# Side-chain recognition between a minibinder and a Hymenobacter hydrolase

The target was a hydrolase from Hymenobacter lapidiphilus, or possibly one domain of it.

Target sequence: MTPNRHGNYPCPCCGFYTLETPPDNTFDICPVCFWEDDGVQLGNPTYAGGANMLSLEQARQHFAQHGSCEPGMQPHVRRPLADELPD

Starting binder, a helical protein of 86 residues: MSLKEMYKELAKMEKKLDNIKMKNPKLQPLISIALAIFKMAKIEFFIAFNRDKYGDYGSSSEEEYLRSIFEILEAMLNELEKLANQ

In silico complex, binder last:
Amino acid sequence: MTPNRHGNYPCPCCGFYTLETPPDNTFDICPVCFWEDDGVQLGNPTYAGGANMLSLEQARQHFAQHGSCEPGMQPHVRRPLADELPD
Amino acid sequence: MSLKEMYKELAKMEKKLDNIKMKNPKLQPLISIALAIFKMAKIEFFIAFNRDKYGDYGSSSEEEYLRSIFEILEAMLNELEKLANQ
Repeated sequence: MTPNRHGNYPCPCCGFYTLETPPDNTFDICPVCFWEDDGVQLGNPTYAGGANMLSLEQARQHFAQHGSCEPGMQPHVRRPLADELPD
Repeated sequence: MSLKEMYKELAKMEKKLDNIKMKNPKLQPLISIALAIFKMAKIEFFIAFNRDKYGDYGSSSEEEYLRSIFEILEAMLNELEKLANQ
């Protein structure tokens, strides 16, 4: 997995470079979509009910449609910062 | 313990909950609820120590409240670990 020029790594859900380390079961929260890095859900994209209520597959669709990884996160989400974009 | 340190400790607790869930099929619905509660709490910690990116969240009274939440989540994990070891 390749970081952007700022050393940030892409969130598995939204794709923006919001993570300080590779998503490797860190349980860190993406500040853009609020996906939490649960390695079980990353390795099993159809698995719901981990750290995130929705599966990764469902969360990607929810983000595309609503701007967050799952319901209830909309008050917290934000647009990506300049250093969180791909190169 | 700072809010950021508590956030990191909550992540370690979530790893333990995942492990309990995988090893104990009868507990899966209960652990899924616990994981949802942990995420809800972790969001408050996350916003509090990332205030410059999310607006003003923290005050001294909010820190005392969040510390109380952390202690409750520690106690919850302890009880779930006891249940898993029966």

The target site combined hydrophobic strand residues (F27, I29 and F34) with acidic ones (D28 and E36), bordered by loops and by helical M73 and H76. The binder met it with helices 1 and 2.

Every structure and outcome here was predicted by a computer model, and none was measured. Each trial mutated the best binder so far, called the reference. Residues belong to the binder unless identified as the target's.

## Trial 1: I47T + K53I + Y54T

In helix 2, I47 rested against target H76, while K53 and Y54 had no lasting contacts. Predicted binding was weaker. T47 only grazed the histidine, and positions 53 and 54 stayed unengaged. Lost packing may have contributed, although no mutation was tested alone.

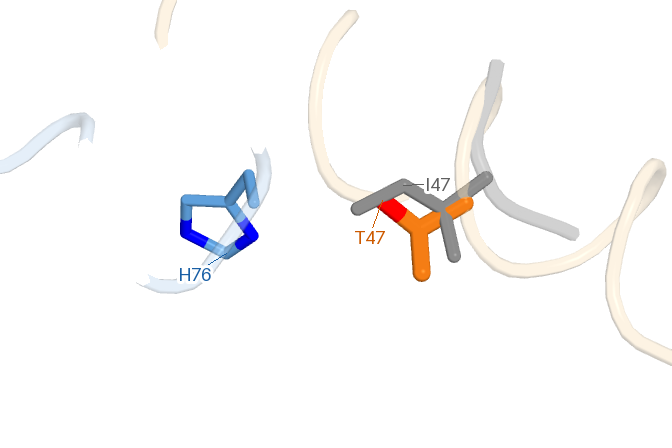
I47T beside target H76, with the old side chain gray, the new one orange and the target blue. The close-ups each come from a single predicted structure, whose polar contacts are dashed; a bond that most other predictions lack is treated as absent in the text.

## Trial 2: K15E + L35I + K39V

K15 lay against target F27, and L35 against target G50. K39 hydrogen-bonded to the target's N52 and F34 backbone, paired with its E70 and touched its M73. By the model, the variant was less likely to bind. E15 still met target F27, but I35 lost contact and V39 reached only target A51. The combined losses were a plausible cause.

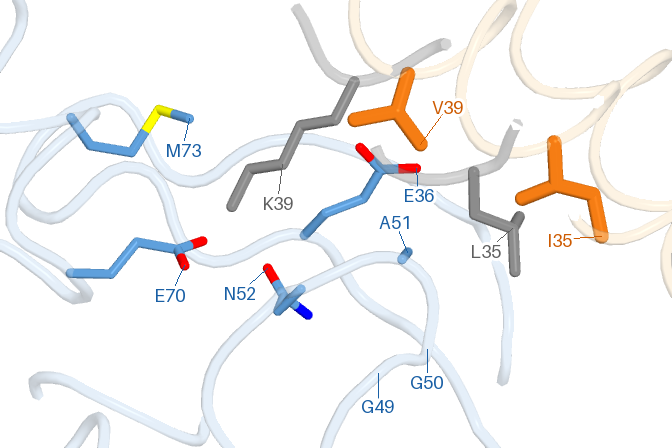
K39V and L35I near target G50, A51, N52, E70 and M73.

## Trial 3: D18N + Y54H

D18, in helix 1, sat near the like charge of target D38, and Y54 had no steady partner. Predicted binding weakened. N18 removed the repulsion and packed against target F27, but K21 and S32 lost their hydrogen bonds to the target, which may have offset any benefit.

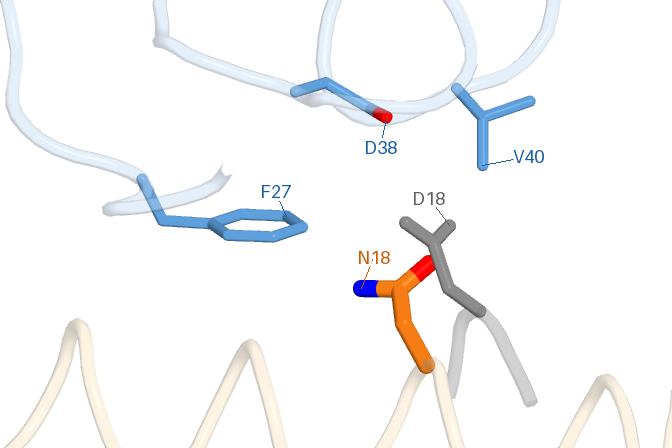
D18N with target F27, D38 and V40.

## Trial 4: Y7N + L35Y

Y7, in helix 1, hydrogen-bonded to the backbone of target I29, while L35 touched target G50. The model made this variant far less likely to bind. The binder shifted, and neither new residue held a contact. Asparagine was probably too short to replace the tyrosine bond, though added bulk at position 35 could also have interfered.

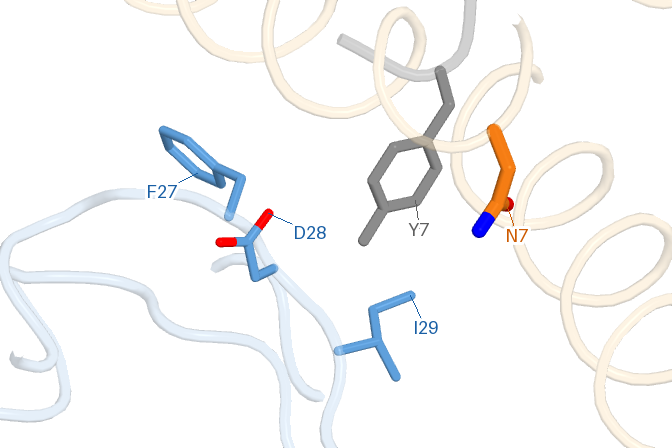
Y7N beside target F27, D28 and I29.

## Trial 5: E14D + K42L + F46Q

E14 touched target F27, close to the like charge of target E36. K42 formed a salt bridge with that glutamate and bonded to the target's F27 backbone, while F46 covered target I29, P31 and F34. Predicted binding was far weaker. The binder adopted a different pose, with none of the new residues engaged. Losing polar anchoring and hydrophobic cover together probably undid the original fit.

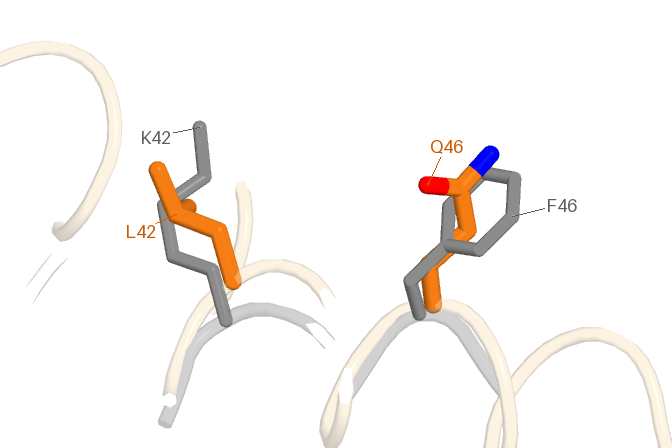
F46Q and K42L, with the old binder overlaid on the new pose and no target residues drawn.

## Trial 6: D18S

This single mutation replaced the aspartate near target D38. Predicted binding was stronger, and the variant became the reference. S18 lightly brushed target F27 and V40, while K39 and K42 gained packing against target E36 and I29, respectively. Relief of charge repulsion was a likely reason. Asparagine had also removed the charge in trial 3, but had a different shape and came with Y54H.

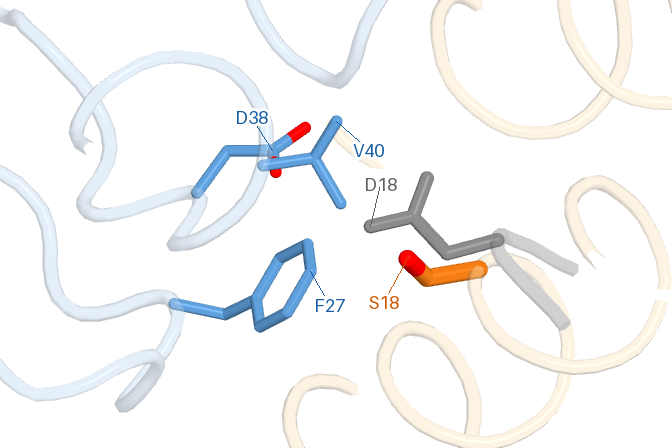
D18S with target F27, D38 and V40.

## Trial 7: F46V + I47S + L80I

F46 lay over target I29, P31 and F34, and I47 against target H76. L80, in helix 3, had no steady contact. The variant was more likely to bind, by the model, and all three mutations entered the reference.

V46 kept the same hydrophobic partners, and S47 hydrogen-bonded to target H76. K8 gained a salt bridge with target E20 and N50 a bond to the target's P31 backbone, while K21 and S32 lost their bonds. Smaller side chains may have let helix 2 settle differently against the target.

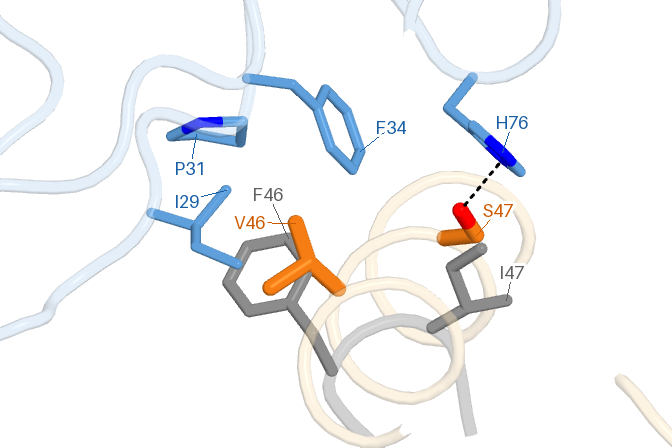
F46V and I47S facing target I29, P31, F34 and H76.

## Trial 8: K42Q + V46A + Y54F

K42 engaged target F27, I29 and E36, V46 covered the hydrophobic patch, and Y54 now touched target R78. Predicted binding fell sharply. The model could not place the binder reliably, so new contacts could not be read. Removing the lysine's charge while shrinking the valine may have undermined the centre of the interface.

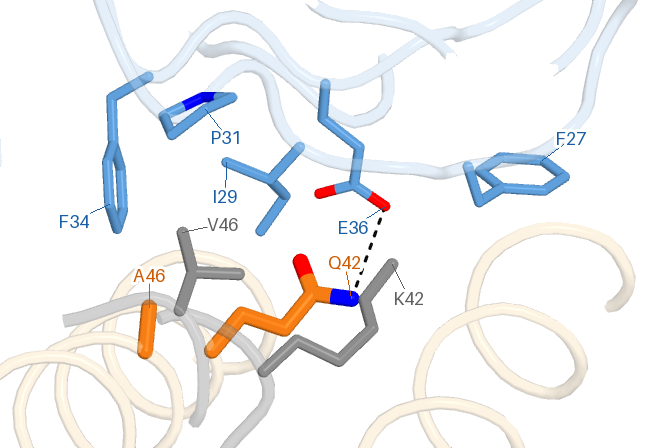
K42Q and V46A with target F27, I29, P31, F34 and E36.

## Trial 9: A11F + N50H

A11 touched target F27. N50 bonded to the target's P31 backbone and both bonded to and packed against its R78. This pair left the design far less likely to bind, by the model. F11 reached target F27 and D28, and H50 retained the arginine but lost the backbone bond. V46 also lost target I29, and S47 its bond to target H76, suggesting that one or both rings disturbed the seating of helix 2.

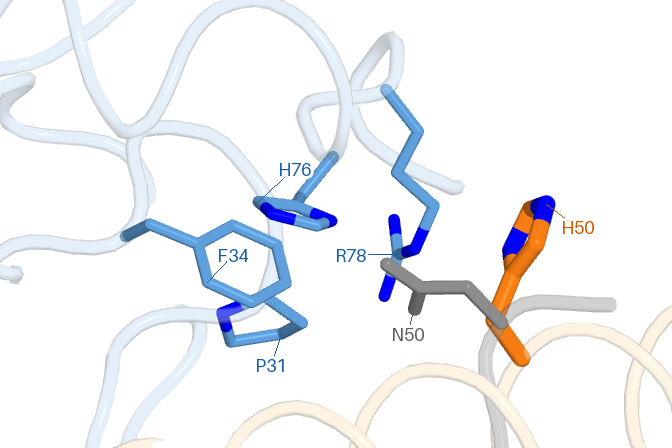
N50H among target P31, F34, H76 and R78.

## Trial 10: A11V + K42H + V46N

A11 lay against target F27, K42 paired with target E36, and V46 sat on the hydrophobic patch. Much weaker binding was predicted. H42 kept only its packing against target I29, V11 and N46 made glancing contacts, and Y7 and K8 lost their polar links. Histidine, shorter and mostly uncharged, probably could not replace lysine, and polar asparagine seemed ill suited to the patch.

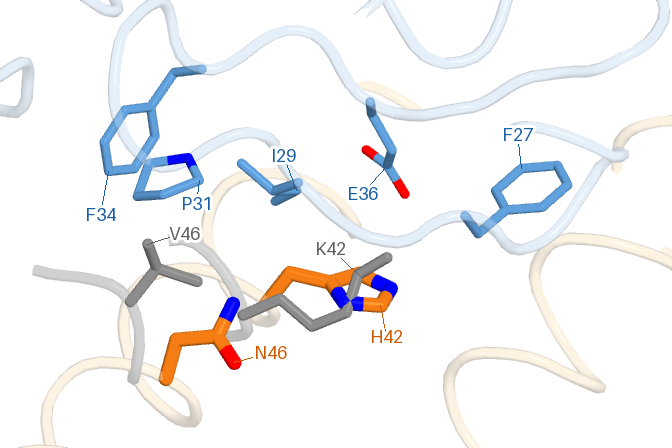
K42H and V46N with target F27, I29, P31, F34 and E36.

## Trial 11: K8D + A11K + K42Y

K8 and K42 formed salt bridges with target E20 and E36, respectively, and A11 touched target F27. Predicted binding was far weaker. D8 had no partner, and Y42 packed against target I29 and E36 without the lysine's polar bonds. A new salt bridge from K11 to target D28 apparently could not compensate.

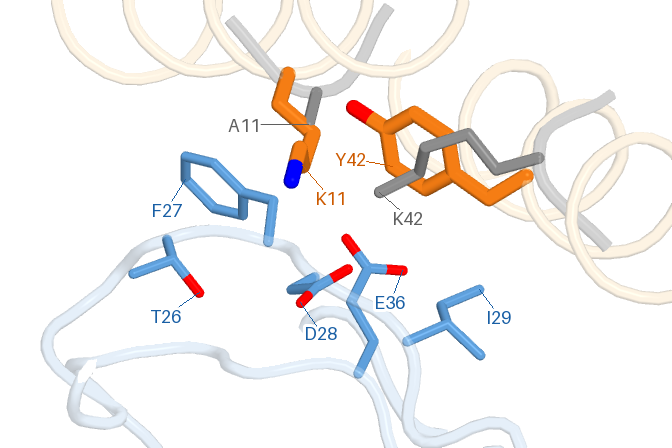
K42Y and A11K near target F27, D28, I29 and E36.

## Trial 12: A11Q + I43Q + N50I

A11 met target F27, I43 nestled against target F34, M73 and H76, and N50 bonded to target P31 and R78. The model judged binding far less likely and found no dependable pose. Putting an amide at a hydrophobic contact and a hydrocarbon at a hydrogen-bonding one may have mismatched both.

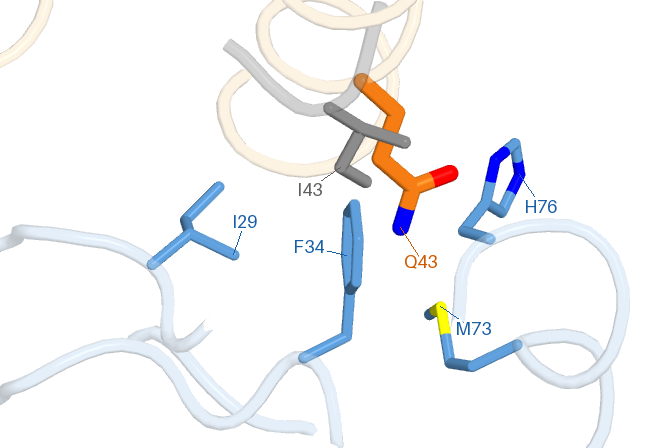
I43Q among target I29, F34, M73 and H76.

## Trial 13: S18A

In the current reference, S18 packed against target F27. Predicted binding was essentially unchanged, and serine stayed. A18 made the same contact, suggesting that the hydroxyl contributed little.

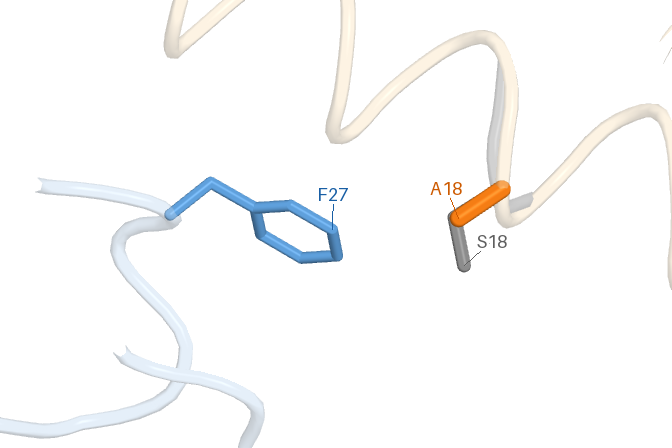
S18A beside target F27.

## Trial 14: K39V + K53Y

K39 now paired with target E36 and bonded to the target's N52 and A51 backbone, while K53 touched target L81. The variant was about as likely to bind, by the model, and was not kept. V39 merely skimmed the target, Y53 retained target L81, and S47 and N50 gained contacts with target H76. The bonds of K39 thus appeared dispensable here, or were offset by those gains.

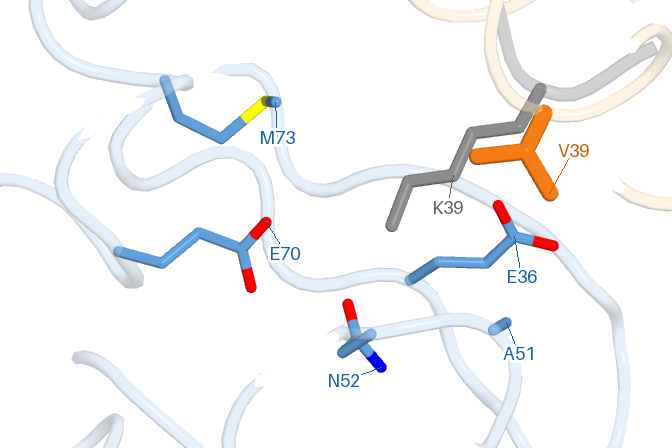
K39V with target E36, A51, N52, E70 and M73.

## Trial 15: A11L + Y54L

A11 rested against target F27, and Y54 against target R78. Predicted binding strengthened, and both mutations joined the reference. L11 reached target D28 as well as F27, while L54 had no steady contact. The added packing was a plausible cause, though it was not isolated. Phenylalanine had reached the same partners in trial 9, so side-chain shape or the accompanying mutations presumably made the difference.

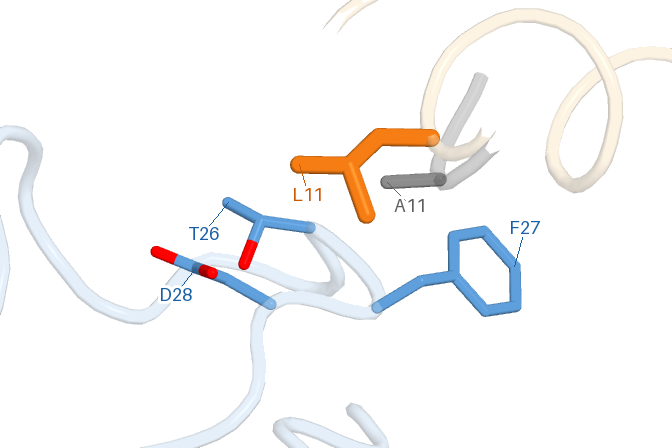
A11L beside target T26, F27 and D28.

## Trial 16: S18V

S18 only brushed target F27 in this reference. Predicted binding hardly moved, and the reference stood. V18 packed against the ring and K39 regained its salt bridge with target E36, but neither contact brought an evident advantage.

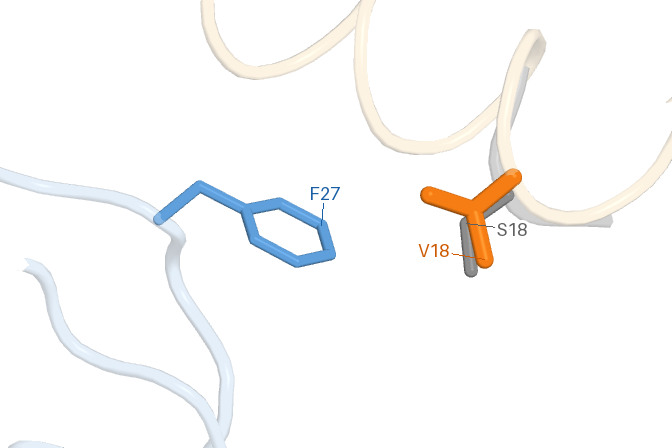
S18V beside target F27.

## Trial 17: Y7K + E14W + K39H

Y7 bonded to the target's D28 and I29 backbone, E14 touched target F27, and K39 bonded to the target's A51 backbone. The model predicted much weaker binding. K7 paired with target D28 but lacked the backbone bond, W14 met target F27, and H39 bonded to target E36. K42 also lost its packing against target I29. Loss of the tyrosine, as in trial 4, or the bulk of tryptophan may have been responsible.

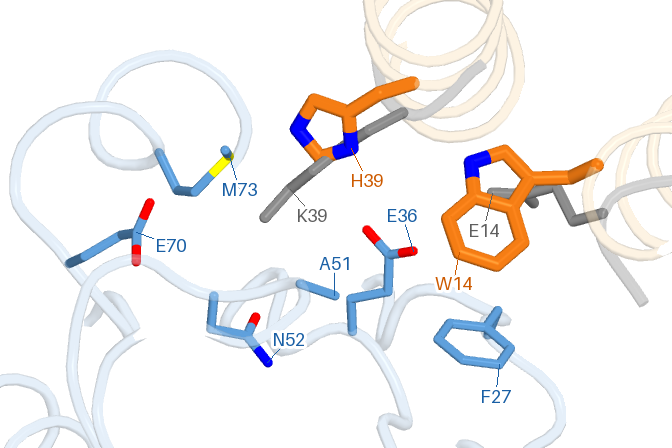
K39H and E14W near target F27, E36, A51 and N52.

## The resulting design and the target's preferences

The best design came from trial 15 and carried A11L + D18S + F46V + I47S + Y54L + L80I. Its predicted binding was far stronger than that of the starting binder, and its interface was modelled with confidence.

Final sequence: MSLKEMYKELLKMEKKLSNIKMKNPKLQPLISIALAIFKMAKIEFVSAFNRDKLGDYGSSSEEEYLRSIFEILEAMLNEIEKLANQ

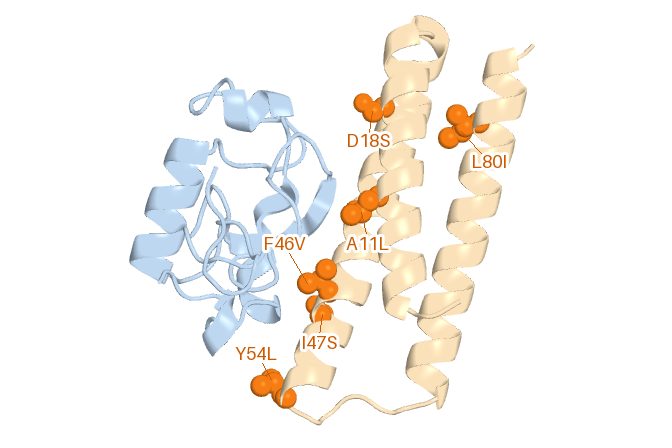
The final complex, with the target pale blue, the binder pale orange and side chains that differ from the start as orange spheres.

On helix 2, the predictions favored lysine at 42, joining the target's E36 and F27 backbone, beside hydrophobic residues at 43 and 46 that covered the surface around target F34. They also favored small hydrogen-bonding residues further along: serine at 47 for target H76, and asparagine at 50 for target P31 and R78.

On helix 1, they favored tyrosine at 7 to reach the target's I29 backbone, lysine at 8 opposite target E20, and leucine at 11 against target F27 and D28. Position 18 accepted serine, alanine or valine about equally.

The predictions argued against aspartate at 18 near target D38, polar residues at 43 or 46, and replacement of Y7, K42 or N50. Only position 18 was varied alone, so the other preferences remain inferences from combined mutations.